# Mutating a nanobody against a YgiT-type zinc finger protein

An arginine on a strand of the target, a YgiT-type zinc finger protein from *Paenibacillus*, offers a binder both a positive charge and a backbone to pair with. Lysines, loops and a helix complete the site. All structures and binding outcomes described here are computed, not measured.

Target sequence: MSYSVATIGKDSEGLMRKSRAKCECGSSAELQYKAKLGRFGIHKVTVFNVPVYSCNGCGNSFMNGSDAKKFAKRIEDAVKSNLIEINFD

Starting nanobody: QVQLVESGGGLVQSGDSLRLSCTASGRTSGLHAMGWYRQAPGKRRELVADIRINGIAEYADSVKGRFTISRDNTKDTVYLQMNSLKPEDTAVYYCNAPAPYGASEYWGKGTQVTVSS

Folding the sequences together gives this model.
């Protein structure tokens, strides 16, 4: 079994995600893949394996722009299909 | 963009009441929900209550009937009225606000609530 590991950790535009990002608080945020609660209107959807930057300083979390757009679309599609649990990919 | 500041924590006795407040500042127009989580020593952070901009609130089972969350949209402030406090409610209470869809989450620094017997 052979895979190219170059596709692991890529965003929807094919770019490698950096392992760290700068938070607006000034501290470093670390890339983690974790479950997050997606929200759309009254609906909540658990999304697994979400690439999230978690700040070591203030505790806030954020996603890069392309991942955030995909997250929003995945949640909207899940709500339309009456799904309450999905994978990010 | 968004900063959350909690206030109202303190040391109280079992059976007492306490009111927490959290004010959001910055780019708050996209905040459709705000709420409270708590974390006791050695435990995971858990949801206590949240409230949507339309006023619909949810509560953890352990606080139903004792805690009330409310929201003043004109001040971007949420309140947690905590009645009939128990030692088990001792924790750091954190204000939380998810951005639209929940892609970003904002957290306050927390306020300590300690309930003695």
């Amino acid at each position: 079994m052979s895979y190219s590991v170059a596709t692991i950790g890529k965003d929807s535009e094919g770019l490698m995600r950096k392992s760290r990002a700068k938070c607006e608080c000034g501290s470093s945020a670390e890339l983690q893949y974790k479950a997050k609660l997606g929200r759309f209107g009254i609906h909540k959807v658990t999304v697994f394996n979400v690439p999230v930057y978690s700040c070591n300083g203030c505790g806030n979390s954020f996603m890069n722009g392309s991942d955030a757009k995909k997250f929003a679309k995945r949640i909207e599609d899940a709500v339309k299909s009456n799904l309450i649990e999905i994978n990010f990919d | 963009q968004v900063q959350l500041v909690e206030s109202g924590g303190g040391l109280v006795q079992s059976g007492d009441s306490l009111r927490l407040s959290c004010t959001a500042s910055g780019r708050t127009s996209g905040l459709h929900a705000m709420g409270w989580y708590r974390q006791a020593p050695g435990k995971r952070r858990e949801l206590v209550a949240d409230i949507r901009i339309n006023g619909i609130a949810e509560y953890a089972d352990s606080v139903k009937g004792r805690f009330t969350i409310s929201r003043d949209n004109t001040k971007d402030t949420v309140y947690l009225q905590m009645n009939s406090l128990k030692p088990e409610d001792t924790a750091v209470y954190y204000c939380n606000a998810p951005a639209p869809y929940g892609a970003s989450e904002y957290w306050g620094k927390g306020t300590q609530v300690t309930v003695s017997s």

Numbering is sequential along each chain and follows no antibody scheme. Each variant is compared with the parent sequence, the best design up to that point.

## 1. Tyrosine 101 to tryptophan

The tryptophan variant is predicted to bind far worse and is dropped. In the parent, Tyr101 of CDR3 pairs its backbone with target Arg39, hydrogen-bonds to Glu76, and rests against Phe40, Phe71, Ala72, Ile75 and Glu76. Tryptophan yields no reliable binding arrangement, perhaps because its fused rings are too bulky for this space.

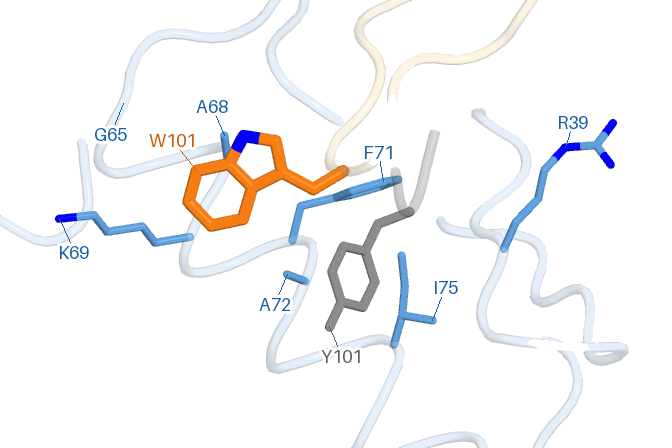
Tyrosine 101 (old side chain, gray) to tryptophan (new, orange), overlaid on the parent pose near target Arg39, Phe71 and Ile75 (blue). Dashes in these pictures mark polar contacts in a single prediction; the text follows the consensus of the predictions, so the two can differ.

## 2. Glutamate 105 to tyrosine

The predicted effect of tyrosine at 105 is a large reduction in binding. Glu105 of CDR3 forms a salt bridge with target Lys36 and a backbone hydrogen bond with Ser61. Tyrosine adds bulk and removes the charge, and either could explain why the variant cannot be placed with confidence.

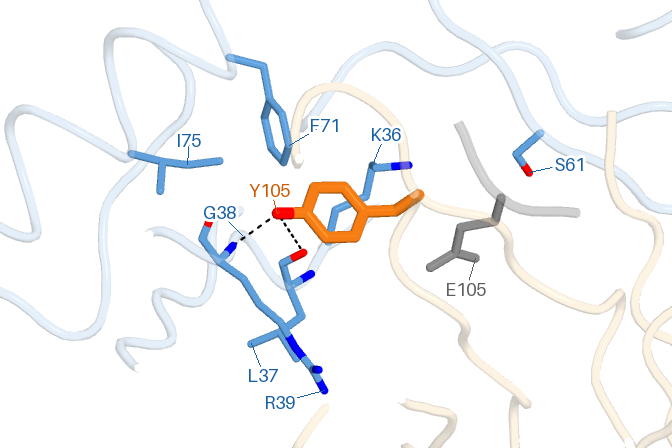
Glutamate 105 to tyrosine, with target Lys36, Arg39 and Ser61.

## 3. Glycine 102 to arginine

With arginine at 102, the modelled binder performs far worse than the parent. Gly102 of CDR3 hydrogen-bonds to target Lys36 through its backbone, whereas the variant has no dependable pose. A long, positive side chain may be hard to accommodate so close to a lysine.

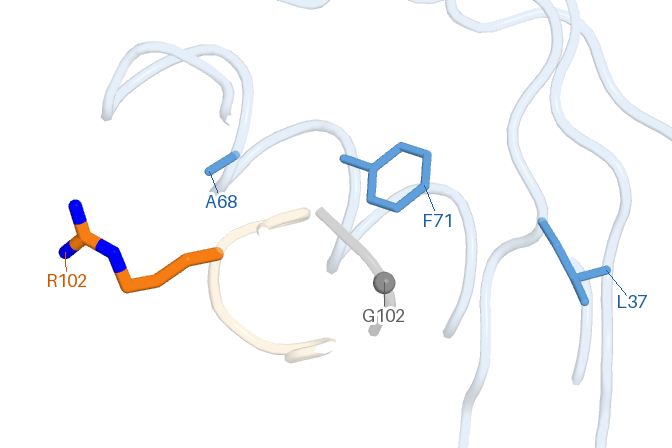
Glycine 102 to arginine, overlaid on the parent pose beside target Leu37, Ala68 and Phe71.

## 4. Tyrosine 101 to histidine

Histidine at 101 is of interest because it improves predicted binding. It keeps tyrosine's backbone pairing with target Arg39, the hydrogen bond to Glu76, and contact with Ala72 and Glu76. It gives up Phe40, Phe71 and Ile75, while binder Ala103 newly reaches target Ala68. A smaller polar ring may let the loop settle more comfortably against the helix. This variant becomes the parent sequence.

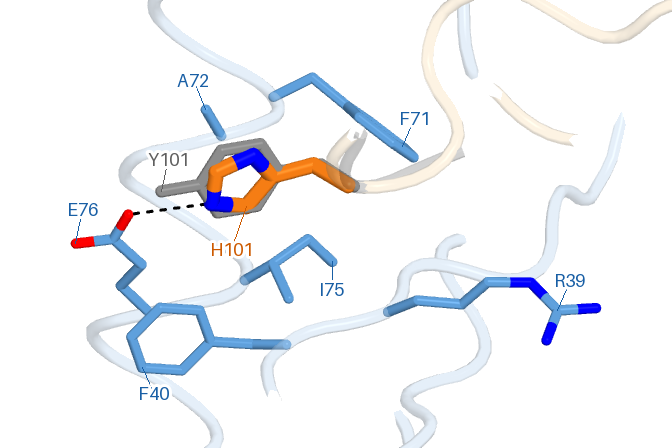
Tyrosine 101 to histidine, among target Arg39, Phe40, Phe71, Ala72, Ile75 and Glu76.

## 5. Isoleucine 56 to glutamate

Glutamate at 56 makes the binder less sticky in the prediction. Both the old and new residues at this CDR2 position only graze target Ile42. Elsewhere, binder Arg52 loses contact with Ile42, while His101 gains target Ile75. A charge may be a poor neighbour for the nonpolar Ile42, although the contacts do not settle the cause.

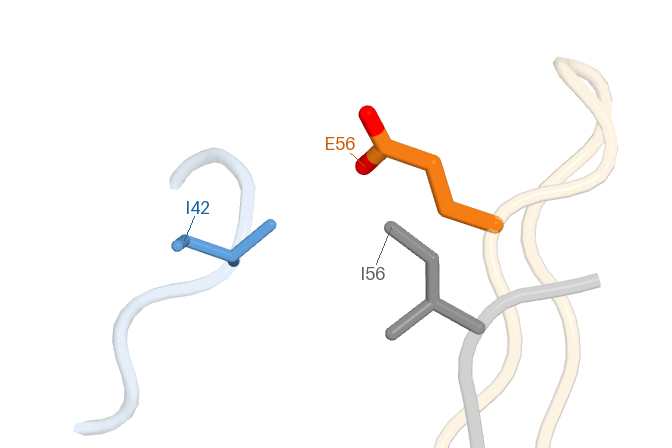
Isoleucine 56 to glutamate, beside target Ile42.

## 6. Glycine 102 to glutamine

Computed affinity is greatly diminished by glutamine at 102. No credible complex emerges to replace the one in which glycine's backbone bonds to target Lys36. Since glutamine is neutral, arginine's charge is unlikely to be the whole problem. The loop may lack room for a side chain, or need glycine's conformational freedom.

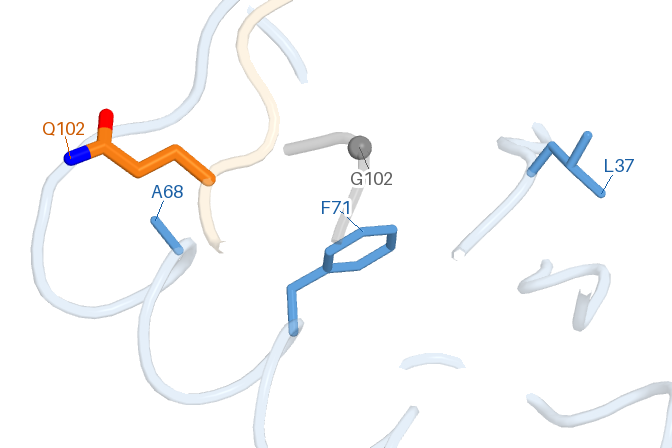
Glycine 102 to glutamine, overlaid on the parent pose near target Leu37, Ala68 and Phe71.

## 7. Tyrosine 106 to glutamine

The glutamine 106 variant is expected to bind far worse and is set aside. Tyr106 of CDR3 lies against target Asn60, and without it the binder's placement is uncertain. A flexible amide presumably cannot replace the broad, rigid surface of the ring.

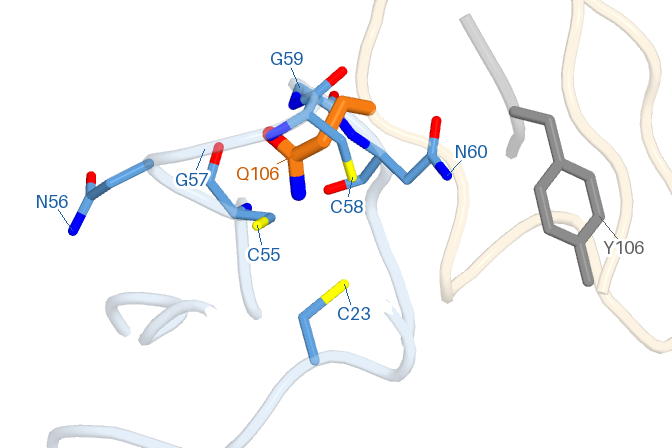
Tyrosine 106 to glutamine, overlaid on the parent pose near target Cys58, Gly59 and Asn60.

## 8. Glutamate 105 to alanine

Judged against the parent, alanine at 105 brings a steep fall in predicted binding, with no reliable pose. Alanine could in principle retain the backbone bond to target Ser61, but it cannot form the salt bridge with Lys36. Small and large neutral replacements now fare alike, suggesting that the acidic side chain itself matters.

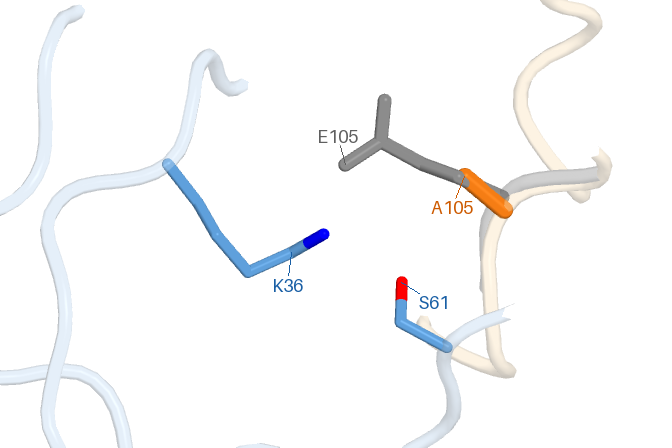
Glutamate 105 to alanine, overlaid on the parent pose with target Lys36 and Ser61.

## 9. Alanine 103 to serine

The serine 103 variant performs on par with the parent in the model. Like alanine, serine at this CDR3 position nestles against target Met63, Ala68 and Phe71. The added hydroxyl appears to fit this nonpolar patch without finding a hydrogen-bond partner. Alanine is retained.

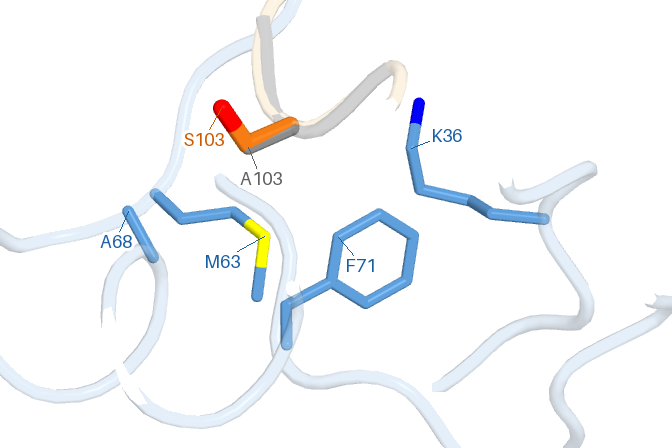
Alanine 103 to serine, with target Lys36, Met63, Ala68 and Phe71.

## 10. Glycine 102 to proline

Proline at 102 is of interest because it severely impairs predicted binding. Glycine's backbone bond to target Lys36 again gives way to an unresolved complex. Proline restricts the backbone and lacks an amide hydrogen, but the similar results with arginine and glutamine point to a broader need for glycine's small size or flexibility.

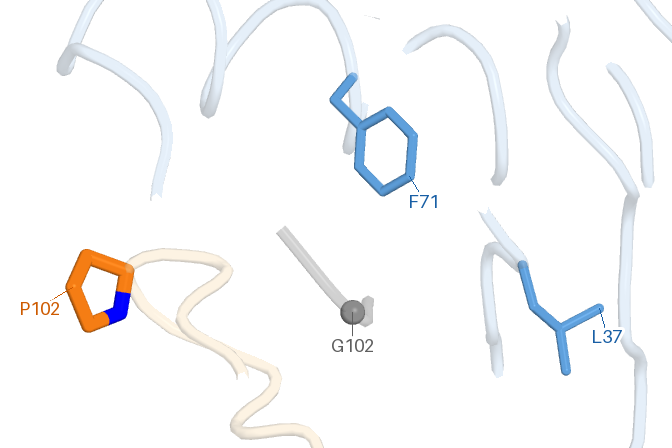
Glycine 102 to proline, overlaid on the parent pose beside target Leu37 and Phe71.

## 11. Aspartate 50 to tyrosine

Tyrosine at 50 leaves the modelled binder much less sticky. Asp50 of CDR2 forms salt bridges with target Arg39 and Lys44, while the variant finds no convincing fit. A bulky neutral ring probably leaves these positive charges uncompensated and may also crowd them.

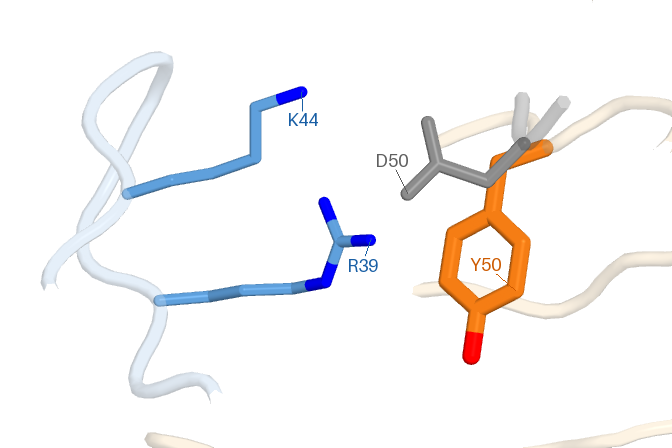
Aspartate 50 to tyrosine, with target Arg39 and Lys44.

## 12. Glutamate 58 to aspartate

Predicted affinity improves with aspartate at 58. This CDR2 position forms a salt bridge with target Lys44 both before and after the side chain is shortened by a methylene group. The contacts therefore do not explain the gain. Asp58 joins His101 in the parent sequence.

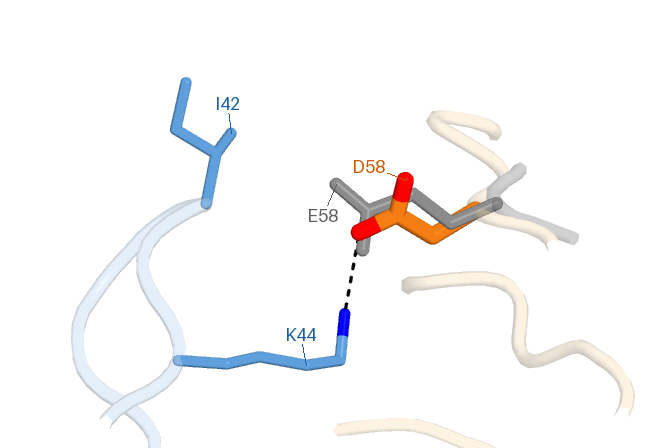
Glutamate 58 to aspartate, near target Ile42 and Lys44.

## 13. Glutamate 105 to aspartate

The aspartate 105 variant is predicted to bind far worse and is discarded. It keeps the negative charge yet has no trustworthy pose. Glutamate's length may be what lets it reach target Lys36 while its backbone stays paired with Ser61. Together with tyrosine and alanine, this suggests that both charge and reach count.

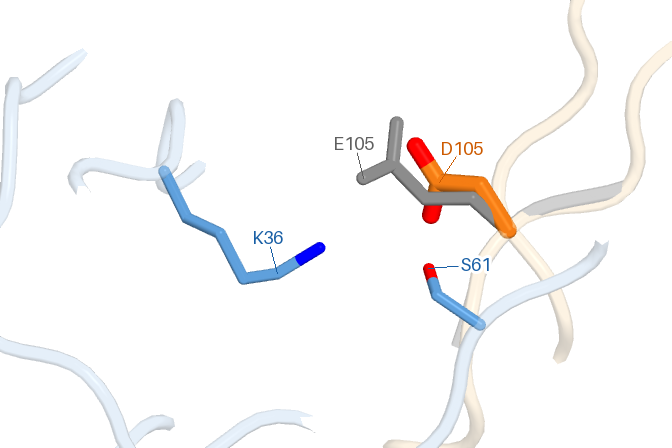
Glutamate 105 to aspartate, overlaid on the parent pose with target Lys36 and Ser61.

## 14. Aspartate 58 to tyrosine

The computed effect of tyrosine at 58 is an improvement in binding. The salt bridge with target Lys44 is exchanged for packing against the same residue, a plausible trade because an aromatic ring can lie along lysine's hydrocarbon stem. An acid here may be dispensable because binder Asp50 also pairs with that lysine. Tyr58 is carried forward.

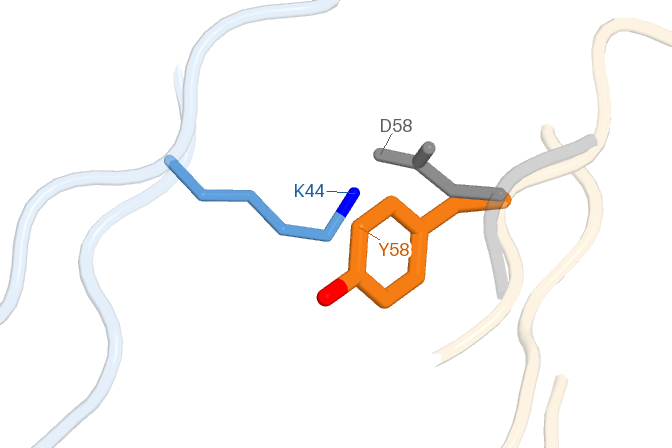
Aspartate 58 to tyrosine, beside target Lys44.

## 15. Arginine 52 to asparagine

With asparagine at 52, predicted performance is about level with the parent's. Arg52 of CDR2 now touches target Gly41 and hydrogen-bonds to its backbone, whereas Asn52 meets Ala72 on the helix. The binder as a whole sits differently, so the tie does not show that these side chains are interchangeable in one pose. Arginine stays.

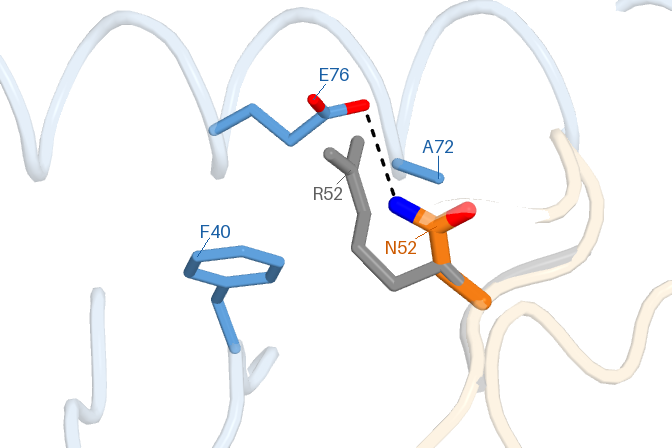
Arginine 52 to asparagine, with the parent overlaid on the new pose near target Phe40, Ala72 and Glu76.

## 16. Histidine 101 to tyrosine

Expected affinity is sharply diminished by restoring tyrosine at 101. Tyrosine preserves histidine's interactions with target Arg39, Ala72 and Glu76 and adds Phe40 and Phe71, but binder Arg52 no longer packs against target Gly41. As with the earlier mutations here, the smaller ring is preferred, possibly because larger ones disturb how neighbouring residues sit. More extensive contact need not mean better predicted binding.

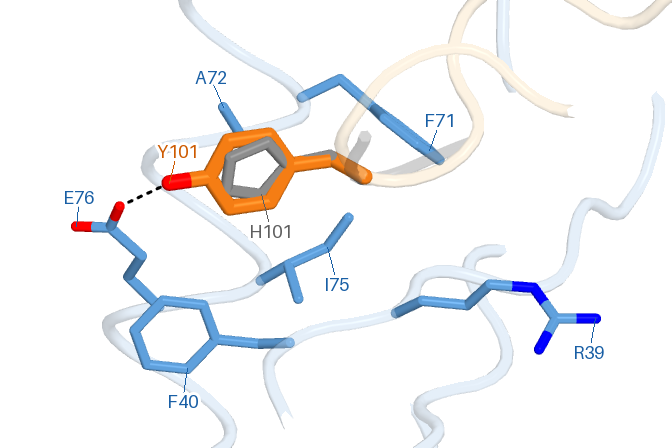
Histidine 101 to tyrosine, among target Arg39, Phe40, Phe71, Ala72 and Glu76.

## The resulting design

The best design is variant 14, which combines tyrosine 101 to histidine with glutamate 58 to tyrosine, reached by way of aspartate. It is predicted to bind far better than the starting nanobody, with moderate confidence in the modelled interface.

Final sequence: QVQLVESGGGLVQSGDSLRLSCTASGRTSGLHAMGWYRQAPGKRRELVADIRINGIAYYADSVKGRFTISRDNTKDTVYLQMNSLKPEDTAVYYCNAPAPHGASEYWGKGTQVTVSS

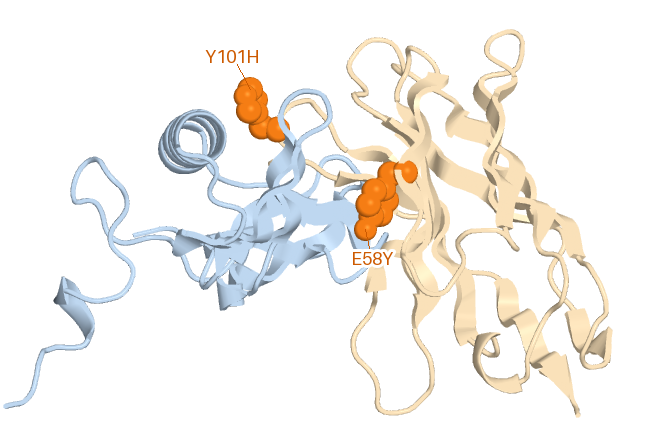
The final complex, with the target pale blue, the binder pale orange, and side chains that differ from the start as orange spheres.

## What the target asks of a binder

The predictions favor a closely fitted CDR3. Histidine is preferred at binder position 101, where it pairs with the backbone of target Arg39 and hydrogen-bonds to Glu76. Glycine suits 102, and a small residue, alanine or serine, suits 103 against the target's Met63, Ala68 and Phe71. Position 105 calls for a full-length glutamate facing target Lys36, and 106 for tyrosine against target Asn60.

In CDR2, they favor aspartate at 50, engaging target Arg39 and Lys44, and tyrosine at 58 alongside that lysine. Isoleucine is preferred to glutamate at 56, while asparagine matches arginine at 52 only with a changed pose.

The changes they disfavor most are enlarging the ring at 101, replacing Gly102, shortening or neutralizing Glu105, exchanging Tyr106 for glutamine, and putting tyrosine in place of Asp50.